# Substitutions in a minibinder against bacterial phosphoglycolate phosphatase

The starting design is an 86-residue minibinder whose three helices lie against a mostly helical face of a bacterial phosphoglycolate phosphatase. All structures and binding changes described here are computed, not measured in the lab.

Target sequence: MIYRFIILDFDGTLADSAAWTTRALIEGAERHGYRRLDEAGVEALRGLDNRAIIRSLGLPFWKLPGIARDMRRRMAAEAGSIPLFPGSAGMLEALADRGATLSIVTSNAEENVRRILGPALCRRIALMECGASLFDKARRLRRVLRRAGAPAEAAIALGDEVRDIEAAREAGIAAGAVAWGYATRDLLASRRPDFLFDRMEEVAGALLPLSPAPKPPPGSPGATAAAPPARE

Starting binder: MKGIKLNPKEKEEATERHDEIFEKFMEFNKKKLREATEEDRRSGKPAAGNRVFFKLVFVLHDGAPGLTPDEREEMDELSELLEENQ

A model of the two together, with the target as the first chain:
């Protein structure tokens, strides 16, 4: 398969934003008056539902919109300090140089995305659908496909969470999971994505091979049109 | 803010109205938030932070799925009013 239309998530896929989000939650205690946390305290919130988290922090619900505005403003101000993962720029350039149409679908704000990528990489991105909610990603993926004129069979969505795999499937396109972000490799594998990548440098060759494998000579024993399964 | 002052009863009423709208948002998103919480509990890497809380906060700011534009505006206005009157 050749995937000329590649739609990427941003946070946890291209950008290494986890350190920023952890620090912002910790610093937010003094700024917004909720319970102080250290990194172990942030980890201890894992698995609590949202009501339990809000209650654990001692927050009345009406403070949440103000906290949200402040977090967005802070991320916009501090976006220059959020790094891309090592290899993100090289992966995007390799895909673009091989003729892929690259798009981003993300909950992050477009201004932040552009600042973190920088102008050179932004010129490689054909479409951005920013500000996507946690829960409408499949609709946004379908919109990007329509805007790009992309046939579903030539499109793949790349992301680091199970929700990205589910959204790709709901949108009717291939699902590529990346194991360097938020979700563990084992959880991603259990959802049986069409591709599961461990490293950035694997992506371009798998999705857009530069040349087909040489045709084996006629009559060669064991000649195959496709690679055998790894366990063979 | 606008300089609107609330007595204690008015603050209680504003809080209750805000929380009614916020509960509608939470109920609309209940299944997806529960699924995200389960994923976070079982599989998120230790250094990744609490992605479910940050996704909720960012989504609430940027669209609040399940609320009408009028409800979203009212929730934001009540939040600002209460913050000025605390």
């Amino acid at each position: 398969m050749i995937y000329r239309f590649i739609i990427l998530d941003f946070d946890g896929t291209l950008a290494d934003s986890a350190a920023w989000t952890t620090r912002a939650l910790i610093e937010g205690a003094e700024r917004h008056g909720y319970r102080r946390l250290d990194e172990a305290g942030v980890e201890a919130l894992r698995g609590l539902d949202n009501r339990a988290i809000i209650r654990s922090l001692g927050l009345p619900f009406w403070k949440l919109p103000g906290i949200a505005r402040d977090m967005r403003r802070r991320m916009a101000a501090e976006a220059g300090s959020i790094p891309l993962f090592p290899g993100s720029a090289g992966m995007l350039e390799a895909l673009a140089d091989r003729g892929a149409t690259l798009s981003i679908v993300t909950s992050n704000a477009e201004e932040n995305v552009r600042r973190i990528l920088g102008p050179a990489l932004c010129r490689r991105i054909a479409l951005m659908e920013c500000g996507a909610s946690l829960f409408d990603k499949a609709r946004r993926l379908r919109r990007v496909l329509r805007r790009a004129g992309a046939p579903a069979e030539a499109a793949i969505a790349l992301g680091d969470e199970v929700r990205d795999i589910e959204a790709a499937r709901e949108a009717g396109i291939a699902a590529g999971a990346v194991a360097w972000g938020y979700a563990t490799r084992d959880l991603l594998a259990s959802r049986r994505p069409d591709f599961l990548f461990d490293r950035m440098e694997e992506v371009a060759g798998a999705l857009l091979p530069l040349s087909p494998a040489p045709k084996p000579p006629p009559g060669s024993p064991g000649a195959t049109a496709a690679a055998p399964p790894a366990r063979e | 803010m606008k300089g609107i002052k609330l007595n204690p009863k008015e603050k209680e009423e504003a809080t209750e109205r805000h929380d009614e709208i916020f509960e509608k948002f939470m109920e609309f998103n209940k299944k997806k938030l529960r699924e995200a919480t389960e994923e976070d509990r079982r599989s998120g890497k230790p250094a990744a932070g609490n992605r479910v809380f940050f996704k909720l906060v960012f989504v609430l700011h940027d669209g609040a799925p399940g609320l009408t534009p009028d409800e979203r505006e009212e929730m934001d206005e009540l939040s600002e009013l209460l913050e000025e009157n605390q």

Binder helix 1 begins against the target's exposed F61 and W62, runs past target F135 and ends near the charged target residues R46, E161 and R163. The following loop lies along target G181 to T184. Helix 2 sets F53, V57, F58 and L60 against a hydrophobic surface that includes target L25, L64, M71 and M75, while its R51 pairs with target E161. Helix 3 returns to target W62 and P65.

1. With N29V and L82D in place, the binder is predicted to bind far worse than the start. Binder N29 had rested against target F135, and binder L82 against target W62. The variant cannot be placed reliably, so there are no new contacts to read. A carboxylate is probably a poor replacement for leucine beside an indole, but valine is also a mediocre helix former, and either could be responsible. The start is kept.

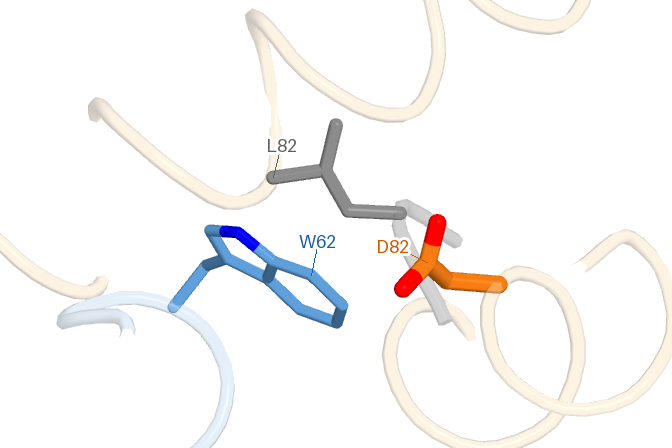
Binder substitution L82D beside target W62, with the old side chain in gray, the new one in orange and the target in blue. Each close-up shows one of several predicted models, with close polar atoms joined by dashes; some don't hold up in repeat predictions, and the text doesn't count them.

2. Once F54V and S79M are introduced, the design becomes a far weaker binder in the prediction, with no dependable placement. Binder F54 only grazed target T21, whereas binder S79 hydrogen-bonded to the backbone of target W62 and touched target P65. Methionine cannot replace that hydroxyl, and valine may unsettle helix 2. Neither substitution is retained.

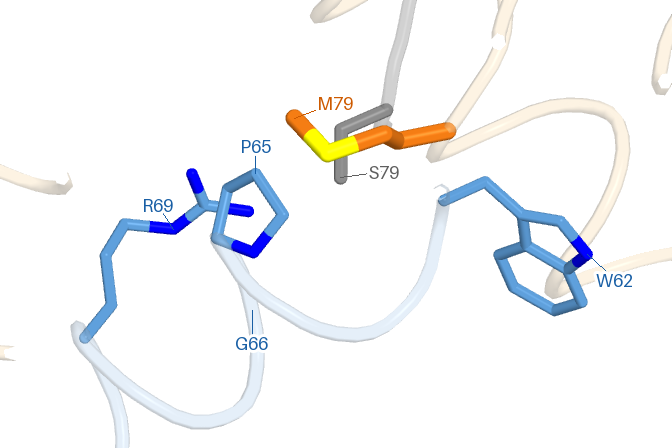
Binder substitution S79M with target W62, P65, G66 and R69.

3. The next variant carries F22M and K45H, and its predicted affinity rises relative to the start. Binder F22 touched target I54, F61 and L64, of which methionine keeps only F61. In the loop, H45 preserves the backbone hydrogen bond to target R46 and lies against target G181 and Y182, giving up the lysine's other hydrogen bonds. The whole binder shifts, bringing its H18 onto target P65 and its E23 and M26 onto target F61. The gain may come from this reseating, though neither substitution can be credited alone. Both are carried forward.

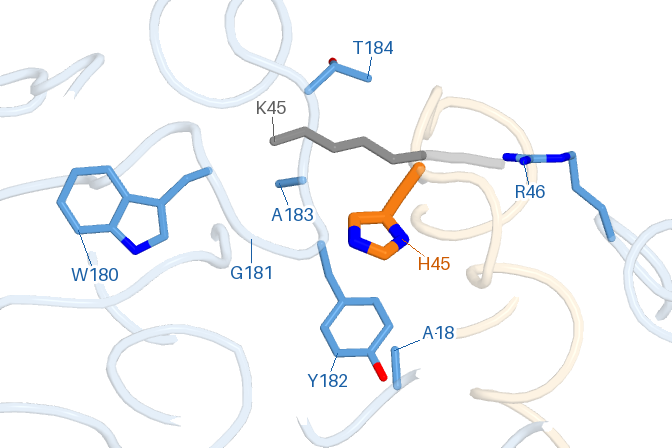
Binder substitution K45H with target R46 and the stretch from W180 to T184.

4. The S43E and V57W variant's computed affinity falls far below that of the best design so far. Binder S43 had hydrogen-bonded to target R46 and Y182, while glutamate only skims the surface there. Tryptophan at binder position 57 extends the valine's contact with target A68 to I67 and M71. The loop may have lost an anchor, or the indole may be too bulky despite its wider reach. The pair is dropped.

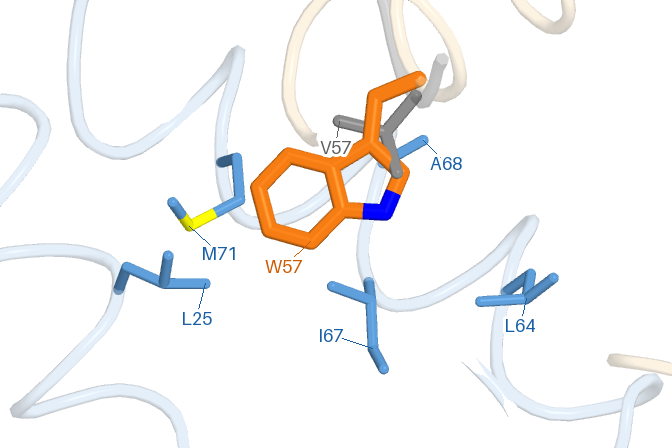
Binder substitution V57W among target L25, L64, I67, A68 and M71.

5. The D19F and F58H substitutions seem to hurt predicted binding badly, leaving no trustworthy arrangement of the complex. Binder D19 had touched target F61, and binder F58 had lain across target M71, R72 and M75. Methionines suit a phenyl ring, so the smaller, more polar histidine is a plausible liability, although D19F may contribute. Neither is kept.

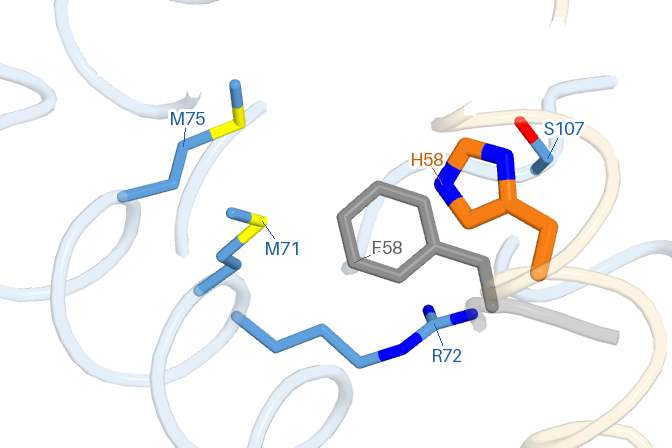
Binder substitution F58H with target M71, R72, M75 and S107.

6. With V57L and A64G applied, binding is expected to stay about the same. Leucine reaches target I67 as well as A68, and binder position 64 has no lasting target contact as either residue. Small gains elsewhere, such as binder F53 meeting target L64, come with lost contacts to target F61 and may simply be cancelled by them. The best design so far is unchanged.

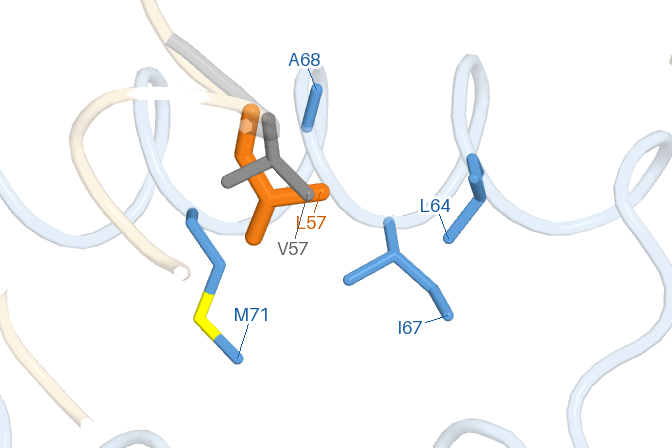
Binder substitution V57L with target L64, I67, A68 and M71.

7. With P46D and F53Y in place, the binder is modelled as binding far worse, and its position becomes uncertain. Binder P46 had only brushed target E43 and R46, but binder F53 sat among target L25, I53, L57 and I67. A tyrosine hydroxyl would probably find no partner in that aliphatic pocket. Replacing the proline could also loosen the loop and put an acid near target E43. Both are discarded.

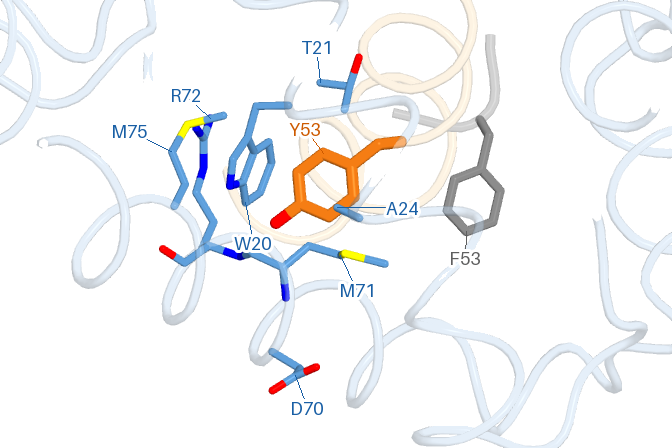
Binder substitution F53Y, with the variant laid onto the earlier design's pose, near target W20, T21, A24, M71 and M75.

8. Once H18F and V57L are introduced, the design is predicted to be neither a tighter nor a weaker binder. Phenylalanine meets the same target residues as histidine did, F61, W62 and P65, which suggests that either ring can serve here. Binder L57 again adds target I67, while binder F53 trades that residue for target L64. The pair is not adopted.

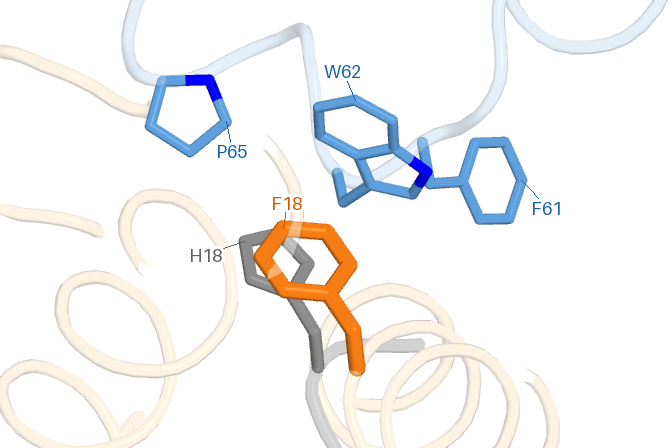
Binder substitution H18F against target F61, W62 and P65.

9. This variant combines N50V with V57L, and computed affinity increases over the best design so far. Binder N50 had hydrogen-bonded to target T21 and T22. Valine makes nonpolar contact with both threonines and adds target L25, while binder L57 once more spans target I67 and A68. Since V57L gave no gain with other partners, N50V may be the difference, though it is never tested alone. Covering this partly hydrophobic patch could be worth more than hydrogen bonds that compete with water. Both substitutions are carried forward.

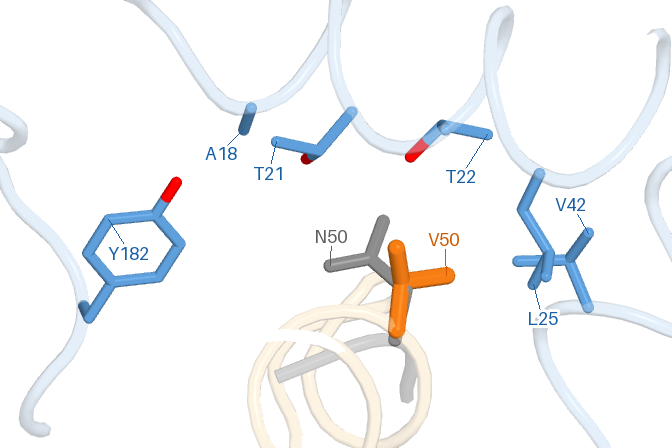
Binder substitution N50V with target A18, T21, T22, L25, V42 and Y182.

10. The F54L and L60G variant's predicted affinity decreases sharply. Binder F54 now lies against target T21 and M71, and leucine holds neither contact. Glycine removes the side chain that covered target L64 and P65, and it tends to destabilize a helix. Helix 2 thus loses hydrophobic contact at two places, which probably accounts for the drop. Neither substitution stays.

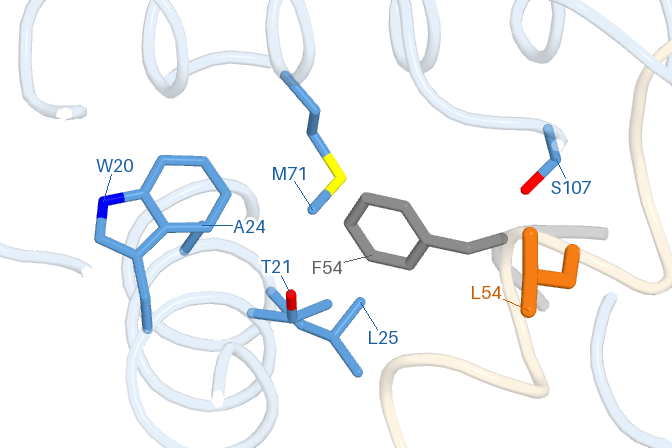
Binder substitution F54L with target W20, T21, A24, L25 and M71.

11. The F54I and M75F substitutions seem to do great harm to modelled binding. Isoleucine keeps target M71 but loses target T21, while binder position 75 touches target P65 before and after. These modest contact changes hardly explain so large a fall. Every variant that replaces binder F54 with an aliphatic residue has fared badly, which suggests that the ring matters, but each carried a second substitution. This pair is also dropped.

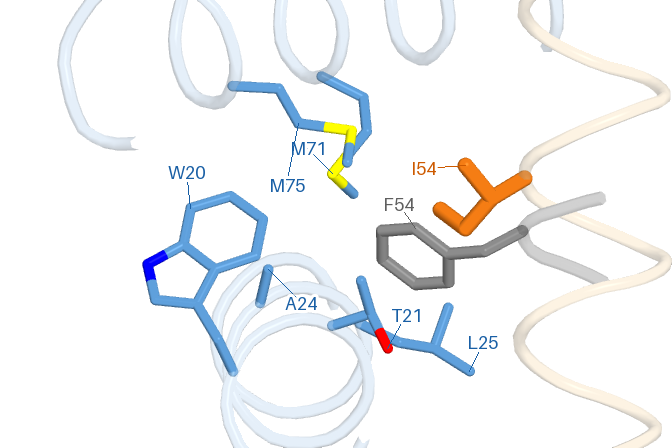
Binder substitution F54I with target T21, L25, M71 and M75.

12. With E39V and A48D applied, binding is expected to be reduced. Binder E39 had lain against target E161 and V162, hydrogen-bonding to the latter's backbone, and valine makes no steady contact. Binder D48 gains a salt bridge and a backbone hydrogen bond with target R46, which alanine scarcely reached. The glutamate's hydrogen bond may be worth more than these gains, despite the like charge nearby, or the aspartate may be costly to bury. Neither is kept.

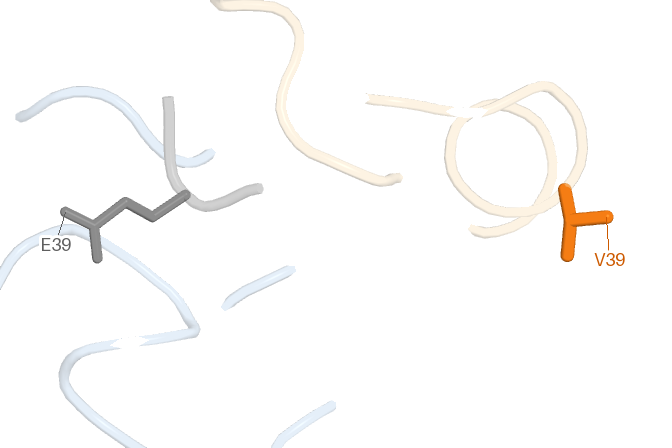
Binder substitution E39V, with the old binder laid onto the new pose and no target residue close enough to draw.

13. With H18F and L56F in place, the binder is predicted to bind worse. Binder F18 adds target F61 to the histidine's contacts with target W62 and P65. Binder F56 reaches beyond target N50, the leucine's partner, to target I54 and L64. Elsewhere, binder E23 loses target F61 and binder A36 loses target L134. H18F appeared tolerable earlier, so the bulk at position 56 may be disturbing the fit, but the contacts do not settle it. The variant is set aside.

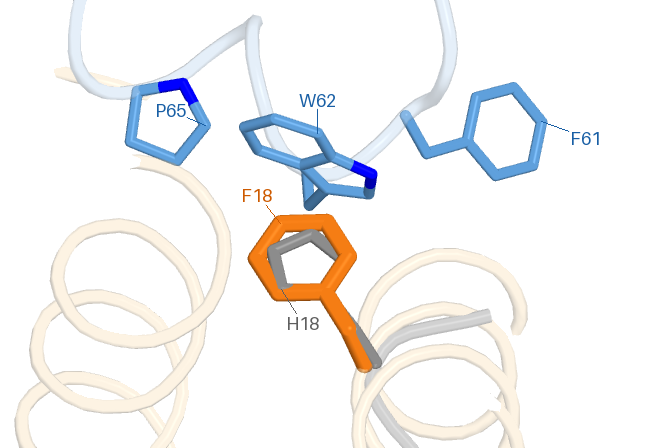
Binder substitution H18F with target F61, W62 and P65.

14. Once K32G and D40A are introduced, the design becomes a tighter binder in the prediction. Glycine largely gives up the lysine's contact with target F135. Binder D40 had sat close to target E161, and alanine removes that pairing of like charges while only grazing target R46. Nearby, binder L33 settles against target L134 and binder R41 hydrogen-bonds to the backbone of target G47. Relief of repulsion is a reasonable explanation, though it cannot be separated from the effect of K32G. Both are carried forward.

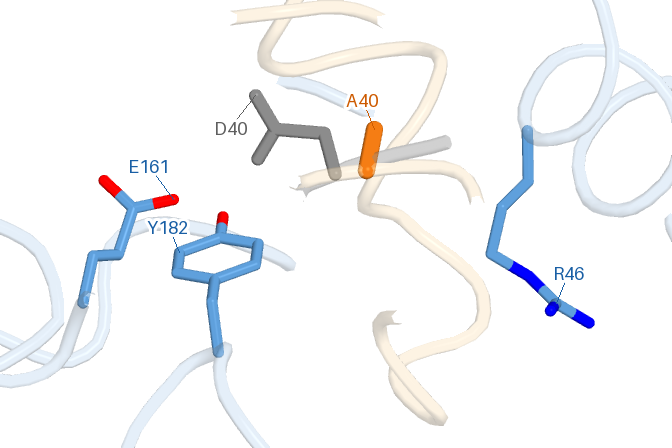
Binder substitution D40A with target R46, E161 and Y182.

15. With R51K and H61D on the binder, computed affinity roughly matches the best design so far. Lysine keeps the salt bridge to target E161 and the contact with target Y182, losing a hydrogen bond to the backbone of target D11. Binder D61 lies against target A68, R69 and R72 as histidine did, and forms a salt bridge to that R72 just as binder D62 loses its own. Charge pairing is broadly conserved, which may explain the tie. The pair is not adopted.

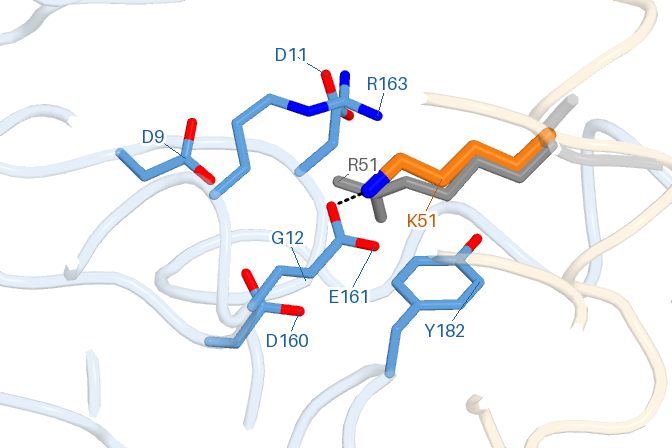
Binder substitution R51K with target D9, D11, D160, E161, R163 and Y182.

16. The E39L and L57V variant's predicted affinity decreases. Leucine at binder position 39 touches target R163 but cannot make the glutamate's hydrogen bonds to the backbone of target V162 and R163. Valine at binder position 57 keeps target A68 and lets go of target L64 and I67. Either loss could matter, and the first echoes the E39V variant. Neither substitution is retained.

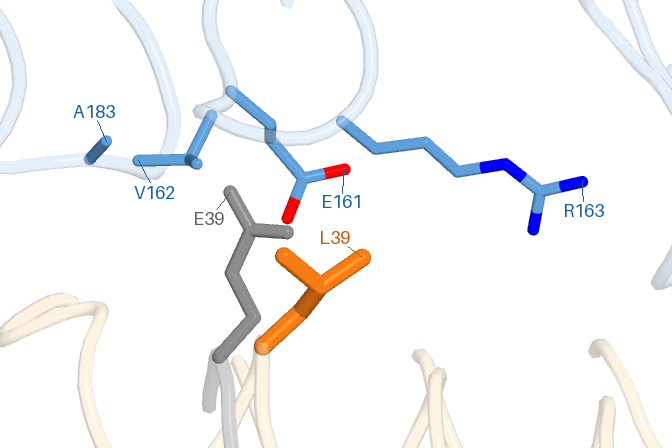
Binder substitution E39L with target E161, V162, R163 and A183.

The best design overall is variant 14, which carries F22M, K32G, D40A, K45H, N50V and V57L. It is predicted to bind far better than the start, and its interface is modelled with confidence.

Final binder: MKGIKLNPKEKEEATERHDEIMEKFMEFNKKGLREATEEARRSGHPAAGVRVFFKLLFVLHDGAPGLTPDEREEMDELSELLEENQ

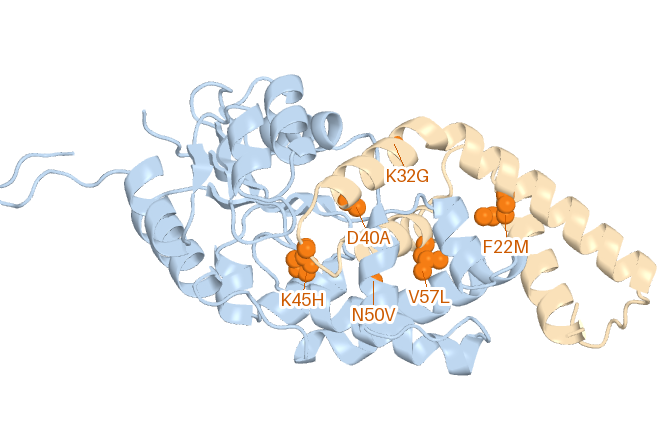
The final complex, with the target in pale blue, the binder in pale orange and the side chains that differ from the start as orange spheres.

Because substitutions came in pairs, the preferences at single positions are inferences. The predictions chiefly favor a hydrophobic face on binder helix 2: valine at 50 against target T21 and L25, phenylalanines at 53, 54 and 58 against the surface around target L25, M71 and M75, and leucines at 56, 57 and 60 against target I54 and L64 to A68. The target's F61, W62 and P65 are covered by a ring at binder position 18, methionine at 22, a hydrogen-bonding serine at 79 and leucine at 82.

On the polar side, the predictions favor arginine or lysine at binder position 51 facing target E161, with a small neutral residue at binder position 40. They also favor keeping the hydrogen bonds from binder E39 and S43 to the target backbone. They disfavor variants with more polar residues at binder positions 53, 58 or 82, aliphatic residues at 39 or 54, large aromatics at 56 or 57, or glycine at 60.